The target was a DUF3791 domain-containing protein from Bacteroidales.

Target sequence: MNNETQFLIDSLVERLVVWTMEEFNLSLQEALSVVYNSQLYEKILDVETGLYYQSSRYNYNLLRREITLGKIA

Starting nanobody, numbered sequentially along the chain: QVQLQESGGGLVQPGGSLRLSCAASGGISSLIIMSWVRQAPGEGREWVSSIRLSDGSTFYADSVKGRFTIARDNVKNTLYLLMDSLKSDDTAVYYCAKFVRLGGRPLPLHWGQGTQVTVSS

Computed backbone of the complex, before any changes:
Amino acid sequence: MNNETQFLIDSLVERLVVWTMEEFNLSLQEALSVVYNSQLYEKILDVETGLYYQSSRYNYNLLRREITLGKIA
Amino acid sequence: QVQLQESGGGLVQPGGSLRLSCAASGGISSLIIMSWVRQAPGEGREWVSSIRLSDGSTFYADSVKGRFTIARDNVKNTLYLLMDSLKSDDTAVYYCAKFVRLGGRPLPLHWGQGTQVTVSS
């Protein structure tokens, strides 16, 4: 994984964590655990999905669906 | 800082009753599931009961259904486990835990320190 891809993923994860904290009233530790253990995160790391190129809003909508509905799509 | 603290354990005779309490601090959200999990000596952790904070739905393991009741006091932010008709195989350390469900699977976020329940004649 090159530095540009890692930067995009890190920036995306940071936004996901912050929004998860805010929407679900979670501590930083709790939100980190949610994001890193999500199926969405596994797909973000898989470069073939292209999700790391999608907006933070697009990815967060997927995460919210996973948390509330139990699936990404 | 401690976010979950259990109390109320003790020694009780078979057929007796106990009420466990779990004081929770910090924020509580509707996606959070509060649970009781127990561990007998030499055994793995066994799920006992859960309550979903969004709608108050309660769930019980078959081994305790009809004998145990989980409840939450939203004002005091306290979780209870009322245990009736206790048996020797209920002897365990009882943990309070904060969970979420992700992708259909449980994810523990926090565990309490545990409180000992001993059922002995």
């Amino acid at each position: 994984m090159n530095n540009e891809t890692q930067f995009l993923i890190d920036s995306l994860v940071e936004r996901l964590v912050v929004w998860t904290m805010e929407e679900f009233n979670l501590s930083l530790q709790e939100a980190l655990s949610v994001v890193y253990n999500s199926q969405l995160y596994e797909k973000i790391l898989d470069v073939e999905t292209g999700l790391y190129y999608q907006s933070s809003r697009y990815n967060y909508n997927l995460l919210r669906r996973e948390i509330t509905l139990g699936k990404i799509a | 800082q401690v976010q979950l603290q259990e109390s109320g354990g003790g020694l009780v005779q078979p057929g007796g009753s106990l009420r466990l309490s779990c004081a929770a601090s910090g924020g509580i959200s509707s996606l959070i599931i509060m649970s009781w999990v127990r561990q007998a000596p030499g055994e793995g952790r066994e799920w006992v009961s859960s309550i979903r904070l969004s709608d108050g739905s309660t769930f019980y393991a078959d081994s305790v259904k009809g004998r145990f009741t989980i409840a939450r006091d939203n004002v005091k932010n306290t979780l209870y486990l009322l245990m009736d008709s206790l048996k020797s195989d209920d002897t365990a350390v009882y943990y309070c835990a904060k969970f979420v469900r992700l992708g259909g699977r449980p994810l523990p976020l926090h565990w309490g320190q545990g409180t000992q329940v001993t059922v002995s004649s």

All structures and binding effects described here were computed, and none was measured.

## Variant 1: S29L, H110Y

In the binder's CDR1, Ser29 lay against target Phe24 and hydrogen-bonded to its backbone, while His110 in CDR3 grazed target Glu30. In this binder, S29L with H110Y reduced predicted binding. No reliable pose emerged. Leucine lacks serine's hydrogen-bonding hydroxyl, a possible cause, although neither substitution was tested alone. The starting design remained the template, the best design so far and the basis for the next variant.

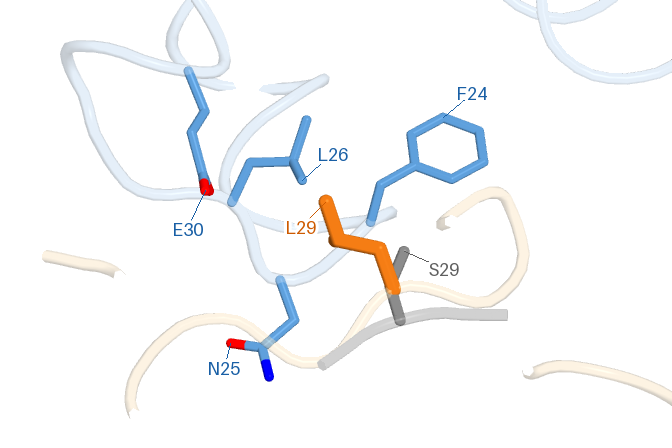
S29L overlaid on the template's pose, with the old side chain gray, the new one orange, and target Phe24, Asn25, Leu26 and Glu30 blue. The close-ups each come from a single predicted structure, whose polar contacts are dashed; the text goes by what most predictions agree on, which may be fewer bonds.

## Variant 2: I28N, L107S

Binder Ile28 brushed target Asn25, and Leu107 in CDR3 rested on target Val34 and Asn37. With I28N and L107S, modelled binding deteriorated versus the template. The binder's placement was uncertain, but a small, polar serine would plausibly cover target Val34 less well than leucine.

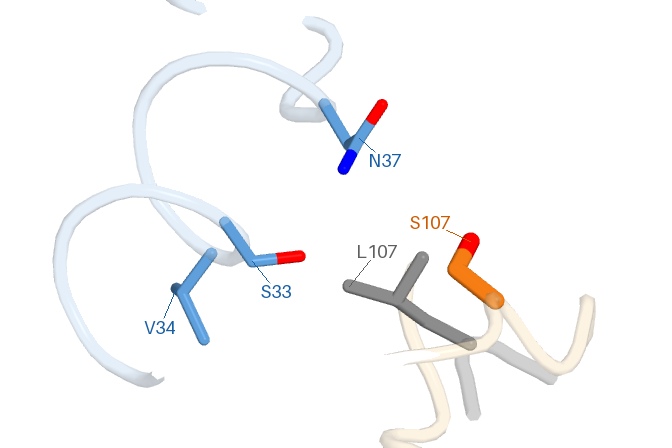
L107S beside target Ser33, Val34 and Asn37.

## Variant 3: I28L, R105S, L107D

Binder Ile28 and Leu107 changed again, together with Arg105, which hydrogen-bonded to the backbone of target Asn37. As a result of I28L, R105S and L107D, predicted affinity fell. The new contacts could not be established. Removing that bond, or placing a charge beside nonpolar target Val34, may have been costly.

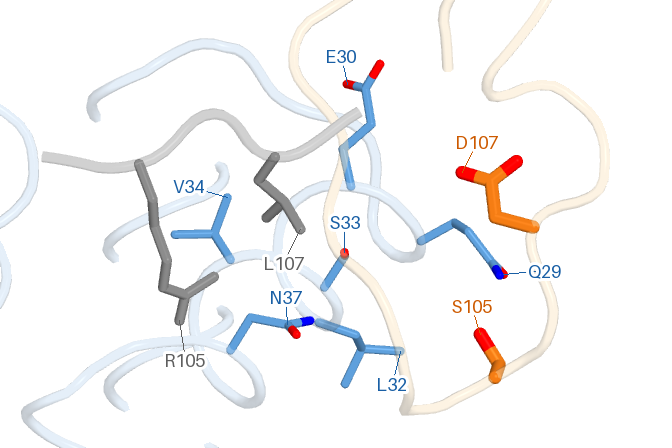
L107D and R105S overlaid on the template's pose near target Glu30, Val34 and Asn37.

## Variant 4: L102T

Leu102 in CDR3 nestled among target Val34, Asn37, Ser38 and Ile67. Compared with the template, the binder carrying L102T showed a loss of computed affinity. It had no dependable pose. Threonine is shorter and more polar, and probably could not bridge the two target helices as leucine had.

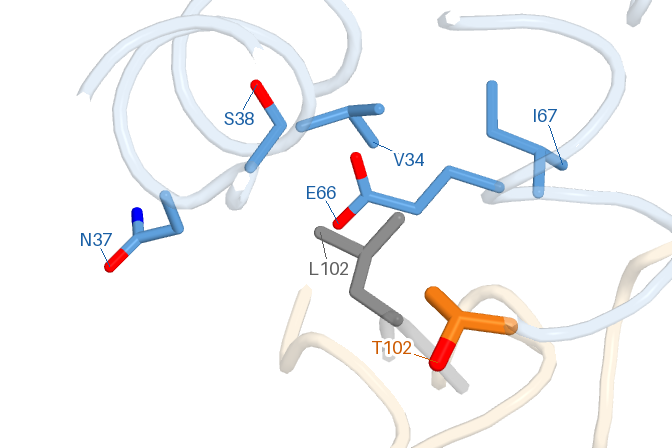
L102T overlaid on the template's pose among target Val34, Asn37, Ser38 and Ile67.

## Variant 5: L31K

Leu31 in CDR1 contacted target Phe24 and Ile67. L31K appeared to have essentially no effect on predicted binding. Lysine stayed against target Phe24 and formed a salt bridge with neighbouring Glu23, but left Ile67. Elsewhere, the backbone of binder Gly26 bonded to target Asn25, and binder Leu109 reached target Leu26 and Val34. The gains may have only offset the lost nonpolar contact, and the substitution was not adopted.

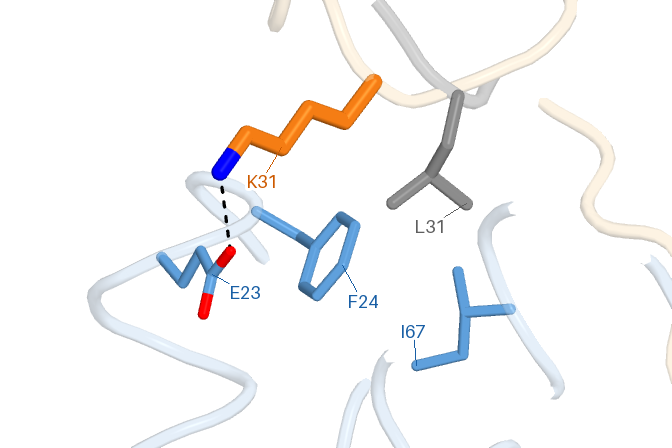
L31K beside target Glu23, Phe24 and Ile67.

## Variant 6: V100I

Val100 in CDR3 made only glancing contact with target Val34. In this binder, V100I boosted predicted binding. Isoleucine lightly touched target Leu26, Val34 and Ile67, suggesting that its extra carbon filled this hydrophobic patch better. V100I entered the template.

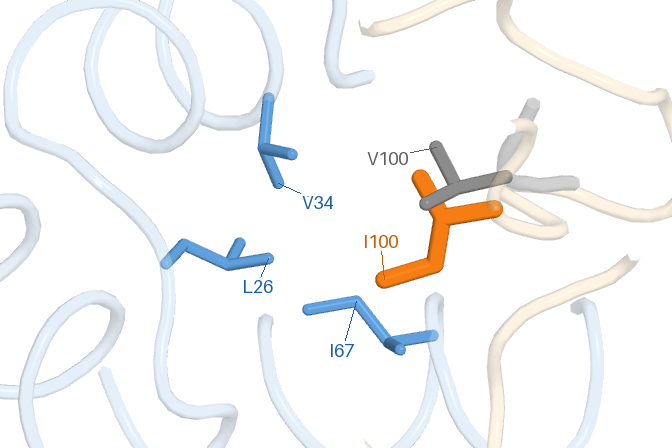
V100I among target Leu26, Val34 and Ile67.

## Variant 7: R101Q, L102A, P106V

Within CDR3, Arg101 skimmed target Ile67, Leu102 held its site and now also met target Glu66, and Pro106 had no lasting contact. With R101Q, L102A and P106V, modelled binding deteriorated sharply versus the template. No trustworthy pose resulted. Shortening the well-embedded leucine was a likely cause, though this variant could not separate the substitutions.

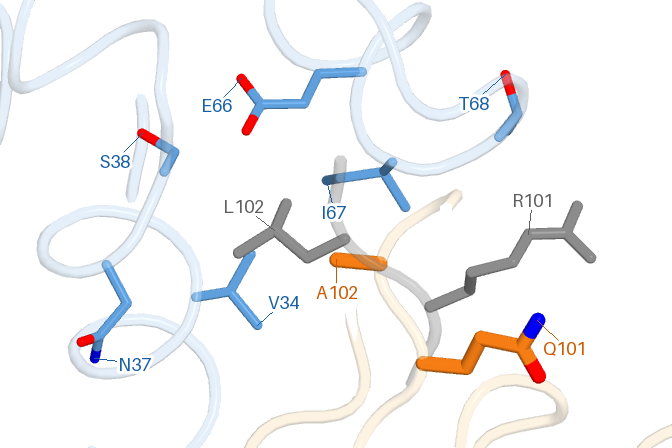
L102A and R101Q near target Val34, Asn37, Glu66 and Ile67.

## Variant 8: L31K, R101Q, L102A

Binder Leu31, resting on target Phe24, was replaced along with binder Arg101 and Leu102, both beside target Ile67. As a result of L31K, R101Q and L102A, much predicted affinity was lost. The complex was poorly defined. Since L31K had earlier been neutral, suspicion fell on the CDR3 pair.

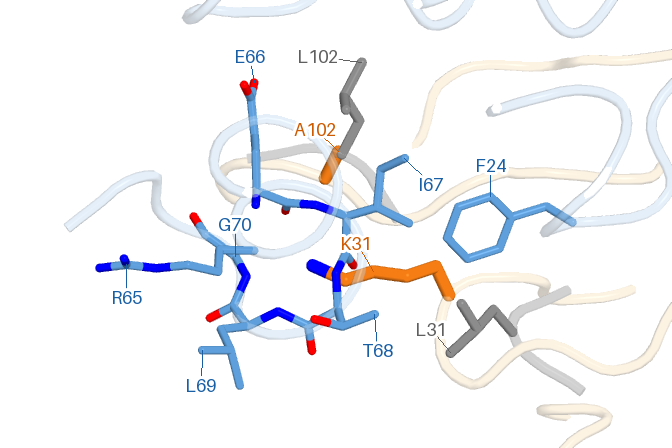
L102A and L31K overlaid on the template's pose near target Phe24, Glu66 and Ile67.

## Variant 9: P106V

Binder Pro106 had no consistent partner on the target. Compared with the template, the binder carrying P106V showed a loss of predicted affinity. Its pose was uncertain, and contacts did not explain the result. Proline restricts the backbone and may have helped shape this version of CDR3.

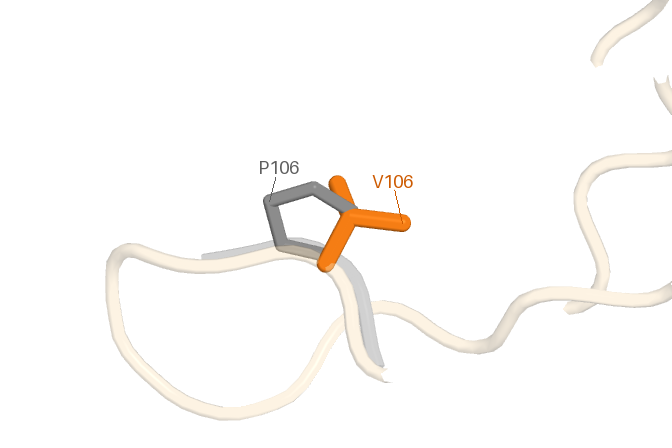
P106V, with no target residue close enough to be drawn.

## Variant 10: L31K, F99G

Binder Leu31 leaned on target Phe24, while Phe99 in CDR3 made no persistent target contact. L31K with F99G appeared to improve binding in the model. Lys31 again lay along target Glu23 and Phe24, pairing with the glutamate's charge, and binder Gly99 found no partner. The backbone of binder Gly27 bonded to target Asn25, binder Leu109 reached target Leu26, and the hydrogen bond from binder Gly103 to target Glu66 rearranged.

L31K alone had been neutral on the starting design, so glycine may have let CDR3 settle differently, but its contribution was not isolated. Both substitutions joined V100I in the template.

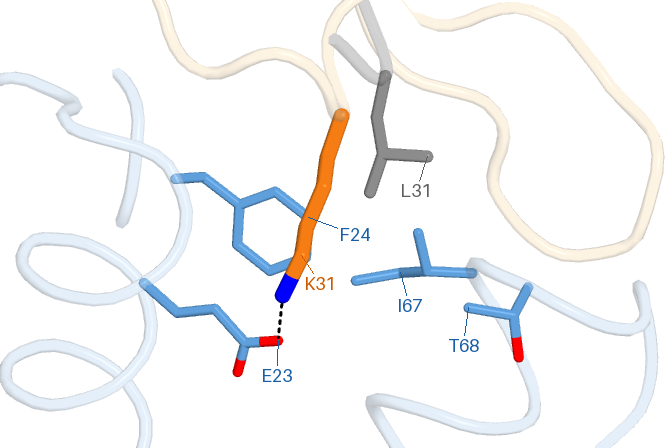
L31K beside target Glu23, Phe24, Ile67 and Thr68.

## Variant 11: R101Q, L102A

Binder Arg101 brushed target Glu66 and Ile67, while binder Leu102 sat against both, as well as target Val34, Asn37 and Ser38. In this binder, R101Q with L102A greatly reduced predicted binding. No reliable pose was found. The revised template apparently could not compensate for this pair either.

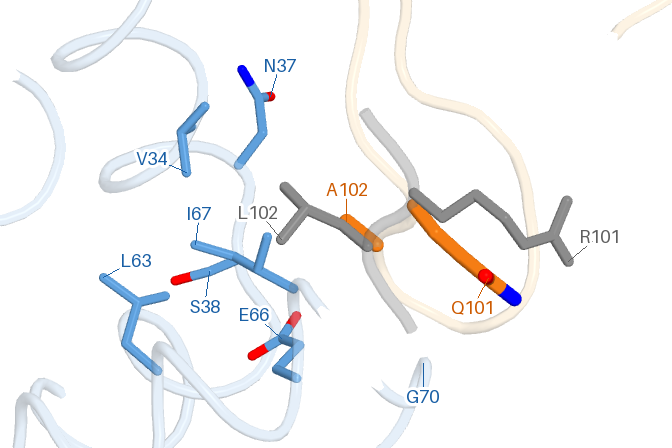
L102A and R101Q near target Val34, Asn37, Glu66 and Ile67.

## Variant 12: K31R, L102A, L107F

Binder Lys31 paired with target Glu23, and binder Leu102 and Leu107 both covered target Val34 and Asn37. With K31R, L102A and L107F, computed binding deteriorated steeply versus the template. The new contacts were unclear. Arginine retained the positive charge, so disturbing the two leucines seemed the likelier cause.

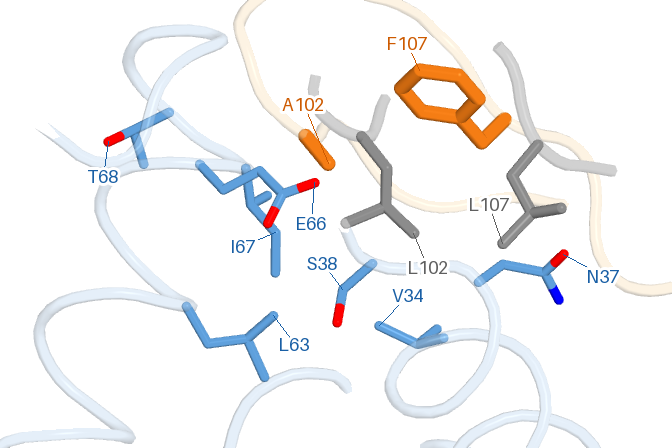
L102A and L107F overlaid on the template's pose near target Val34, Asn37 and Ile67.

## Variant 13: S29Y, G103F, H110L

In the binder, Ser29 touched target Phe24, the Gly103 backbone bonded to target Glu66, and His110 just reached target Glu30. As a result of S29Y, G103F and H110L, predicted affinity dropped heavily. The binder could not be placed with confidence. Aromatic rings at two small positions may have crowded the interface, though no single substitution could be blamed.

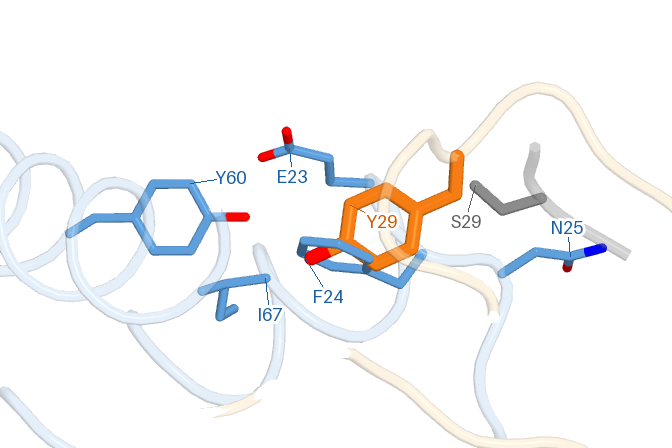
S29Y overlaid on the template's pose near target Glu23, Phe24 and Asn25.

## Variant 14: L102A

Binder Leu102, spanning from target Val34 to Ile67, was now shortened with no accompanying change. Compared with the template, the binder carrying L102A showed a large loss of predicted affinity. No dependable pose remained, probably because a methyl group could not fill the leucine's space. This substitution alone could therefore have accounted for the large losses in variants 7, 8, 11 and 12.

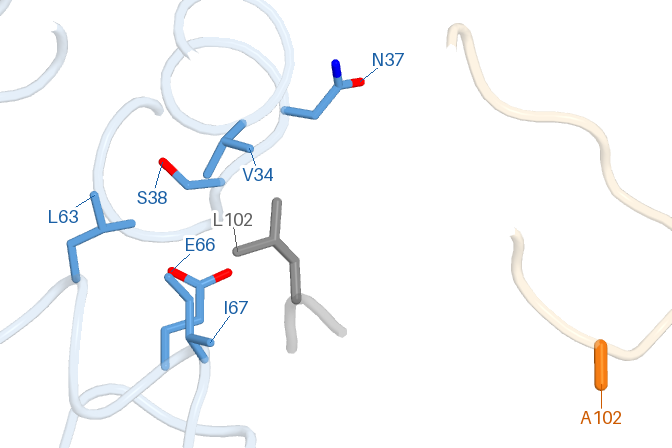
L102A overlaid on the template's pose among target Val34, Asn37, Leu63 and Ile67.

## Variant 15: L102H

The same binder leucine, between target Val34 and Ile67, was exchanged for histidine. L102H appeared to impair modelled binding severely. The pose was again uncertain. Taken with threonine and alanine, this polar ring suggested that the site needed both leucine's reach and its aliphatic character.

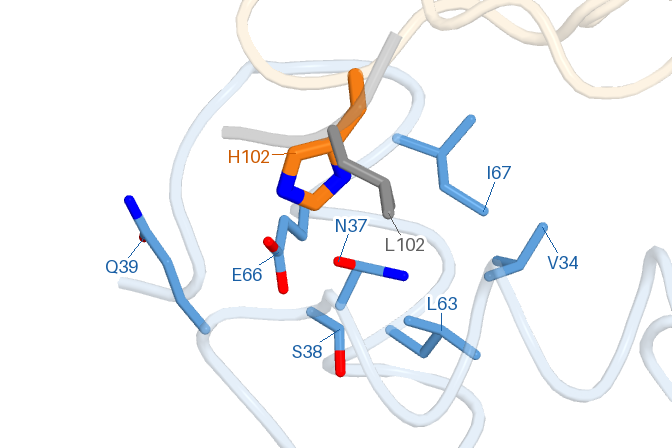
L102H overlaid on the template's pose among target Val34, Ser38, Leu63 and Ile67.

## Variant 16: G99S, R101Q, P106V

Binder Gly99 and Pro106 lacked stable target contacts, and binder Arg101 only grazed target Glu66 and Ile67. In this binder, G99S, R101Q and P106V greatly boosted predicted binding. Gln101 settled against target Ile67 and Ile72 and hydrogen-bonded to the backbone of target Leu69. Binder Val106 skimmed target Ile72, while binder Ser99 had no regular partner. Binder Ile33 and framework Trp47 also met target Ile72, and binder Ile32 met target Phe24, although binder Gly103 gave up a hydrogen bond to target Glu66.

The gain plausibly came from engaging the target's C-terminal loop. Credit belonged to the combination, and since P106V alone had been unfavorable, its effect may have depended on context. All three substitutions entered the template.

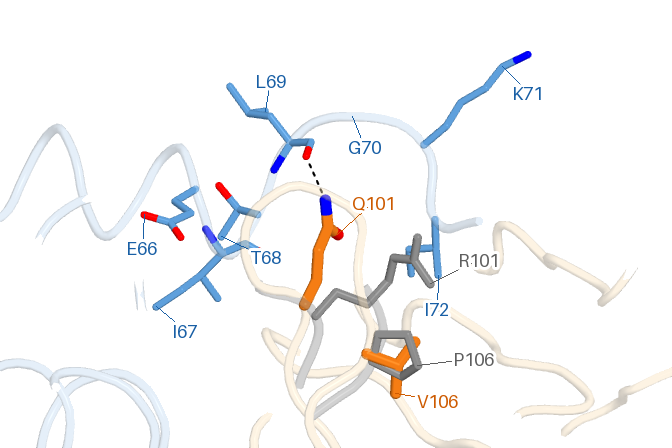
R101Q and P106V near target Ile67, Leu69 and Ile72.

## Variant 17: Q101N, L109H

Binder Gln101 engaged target Ile67, Leu69 and Ile72, and binder Leu109 lay across target Leu26, Glu30 and Val34. With Q101N and L109H, predicted binding deteriorated drastically versus the template. No convincing pose emerged. The shorter amide may have missed the target backbone, and histidine may have suited the largely nonpolar patch poorly.

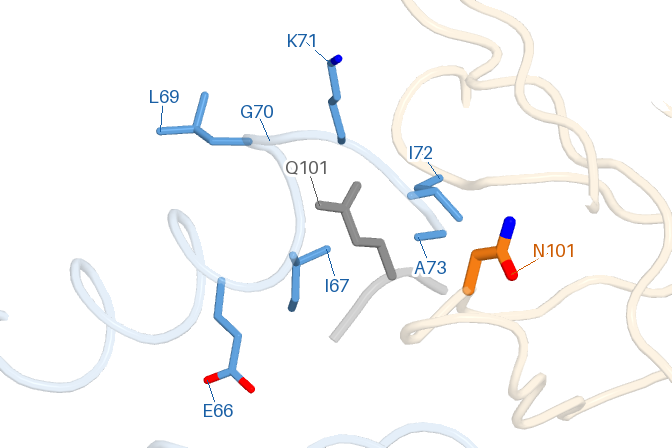
Q101N overlaid on the template's pose near target Ile67, Leu69 and Ile72.

## Variant 18: Q101M, G103R

Binder Gln101 bonded to target Leu69, and binder Gly103 shared a backbone-to-backbone hydrogen bond with target Glu66. As a result of Q101M and G103R, much computed affinity was lost. Methionine only brushed target Glu66, Ile67 and Gly70. Arginine bonded to the backbone of target Asn37, lay against target Ser38 and Gln39, and formed a salt bridge with target Glu42. However, binder Trp47 and Gly104 lost target Ala73, and binder Arg52 lost its bond to target Gly70. The new interactions apparently could not repay a looser hold on the C-terminal loop.

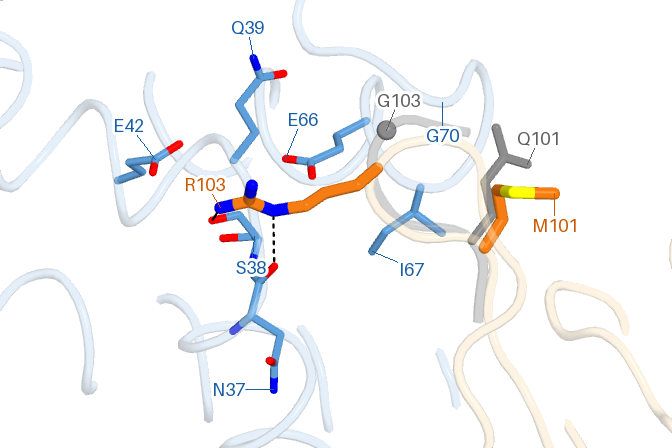
Q101M and G103R near target Asn37, Glu42, Glu66, Ile67 and Gly70.

## Variant 19: K98F

Lys98 in CDR3 formed a salt bridge with target Glu30. Compared with the template, the binder carrying K98F showed a large loss of predicted affinity. Phenylalanine rested on target Leu26, and binder His110 hydrogen-bonded to target Glu30. Among other shifts, binder Ile32 left target Phe24 and binder Trp47 left target Ile72. The charge pair had probably helped position the wider interface.

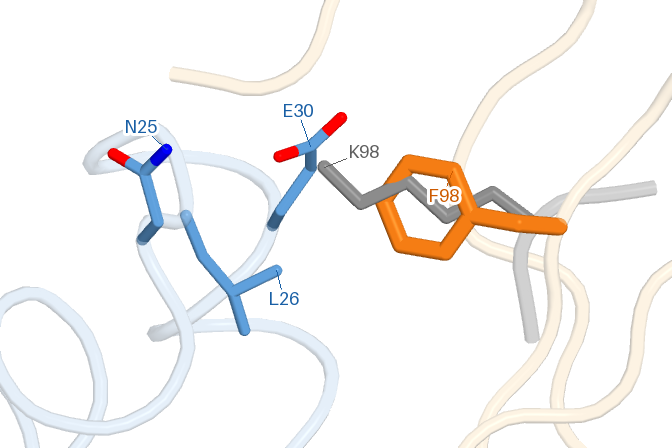
K98F beside target Asn25, Leu26 and Glu30.

## The final design

Variant 16 was the best overall, with far better predicted binding than the start. It carried L31K, F99S, V100I, R101Q and P106V.

Final sequence: QVQLQESGGGLVQPGGSLRLSCAASGGISSKIIMSWVRQAPGEGREWVSSIRLSDGSTFYADSVKGRFTIARDNVKNTLYLLMDSLKSDDTAVYYCAKSIQLGGRVLPLHWGQGTQVTVSS

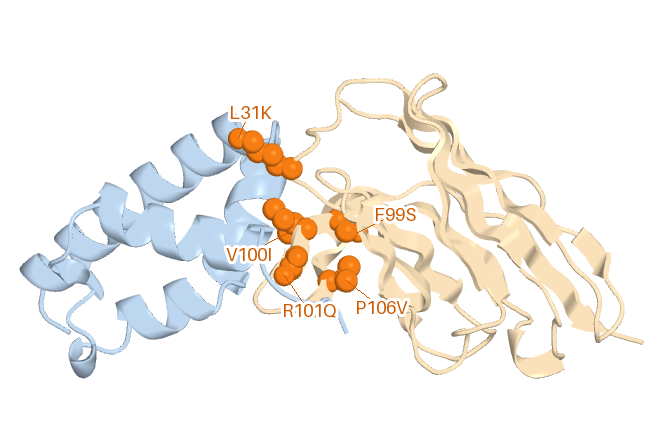
The final complex, with the target pale blue, the binder pale orange and side chains that differ from the start as orange spheres.

## What the target wanted

The predictions favored aliphatic CDR3 side chains around target Val34: isoleucine at binder position 100 and leucine at 102, with leucines at 107 and 109 supported only by combined substitutions. They also favored binder Lys98 opposite target Glu30 and, less decisively, binder Lys31 opposite target Glu23. The best design held the target's C-terminal loop through backbone hydrogen bonds from binder Gln101, Arg52 and Gly104, while binder Ile33, Trp47 and Phe59 gathered around target Ile72.

The predictions argued most clearly against small or polar residues at binder position 102 and against trading the charge at 98 for an aromatic ring. Combined substitutions also cautioned against bulk at 29 and 103, polar residues at 107 and 109, and shortening or removing the amide side chain at 101.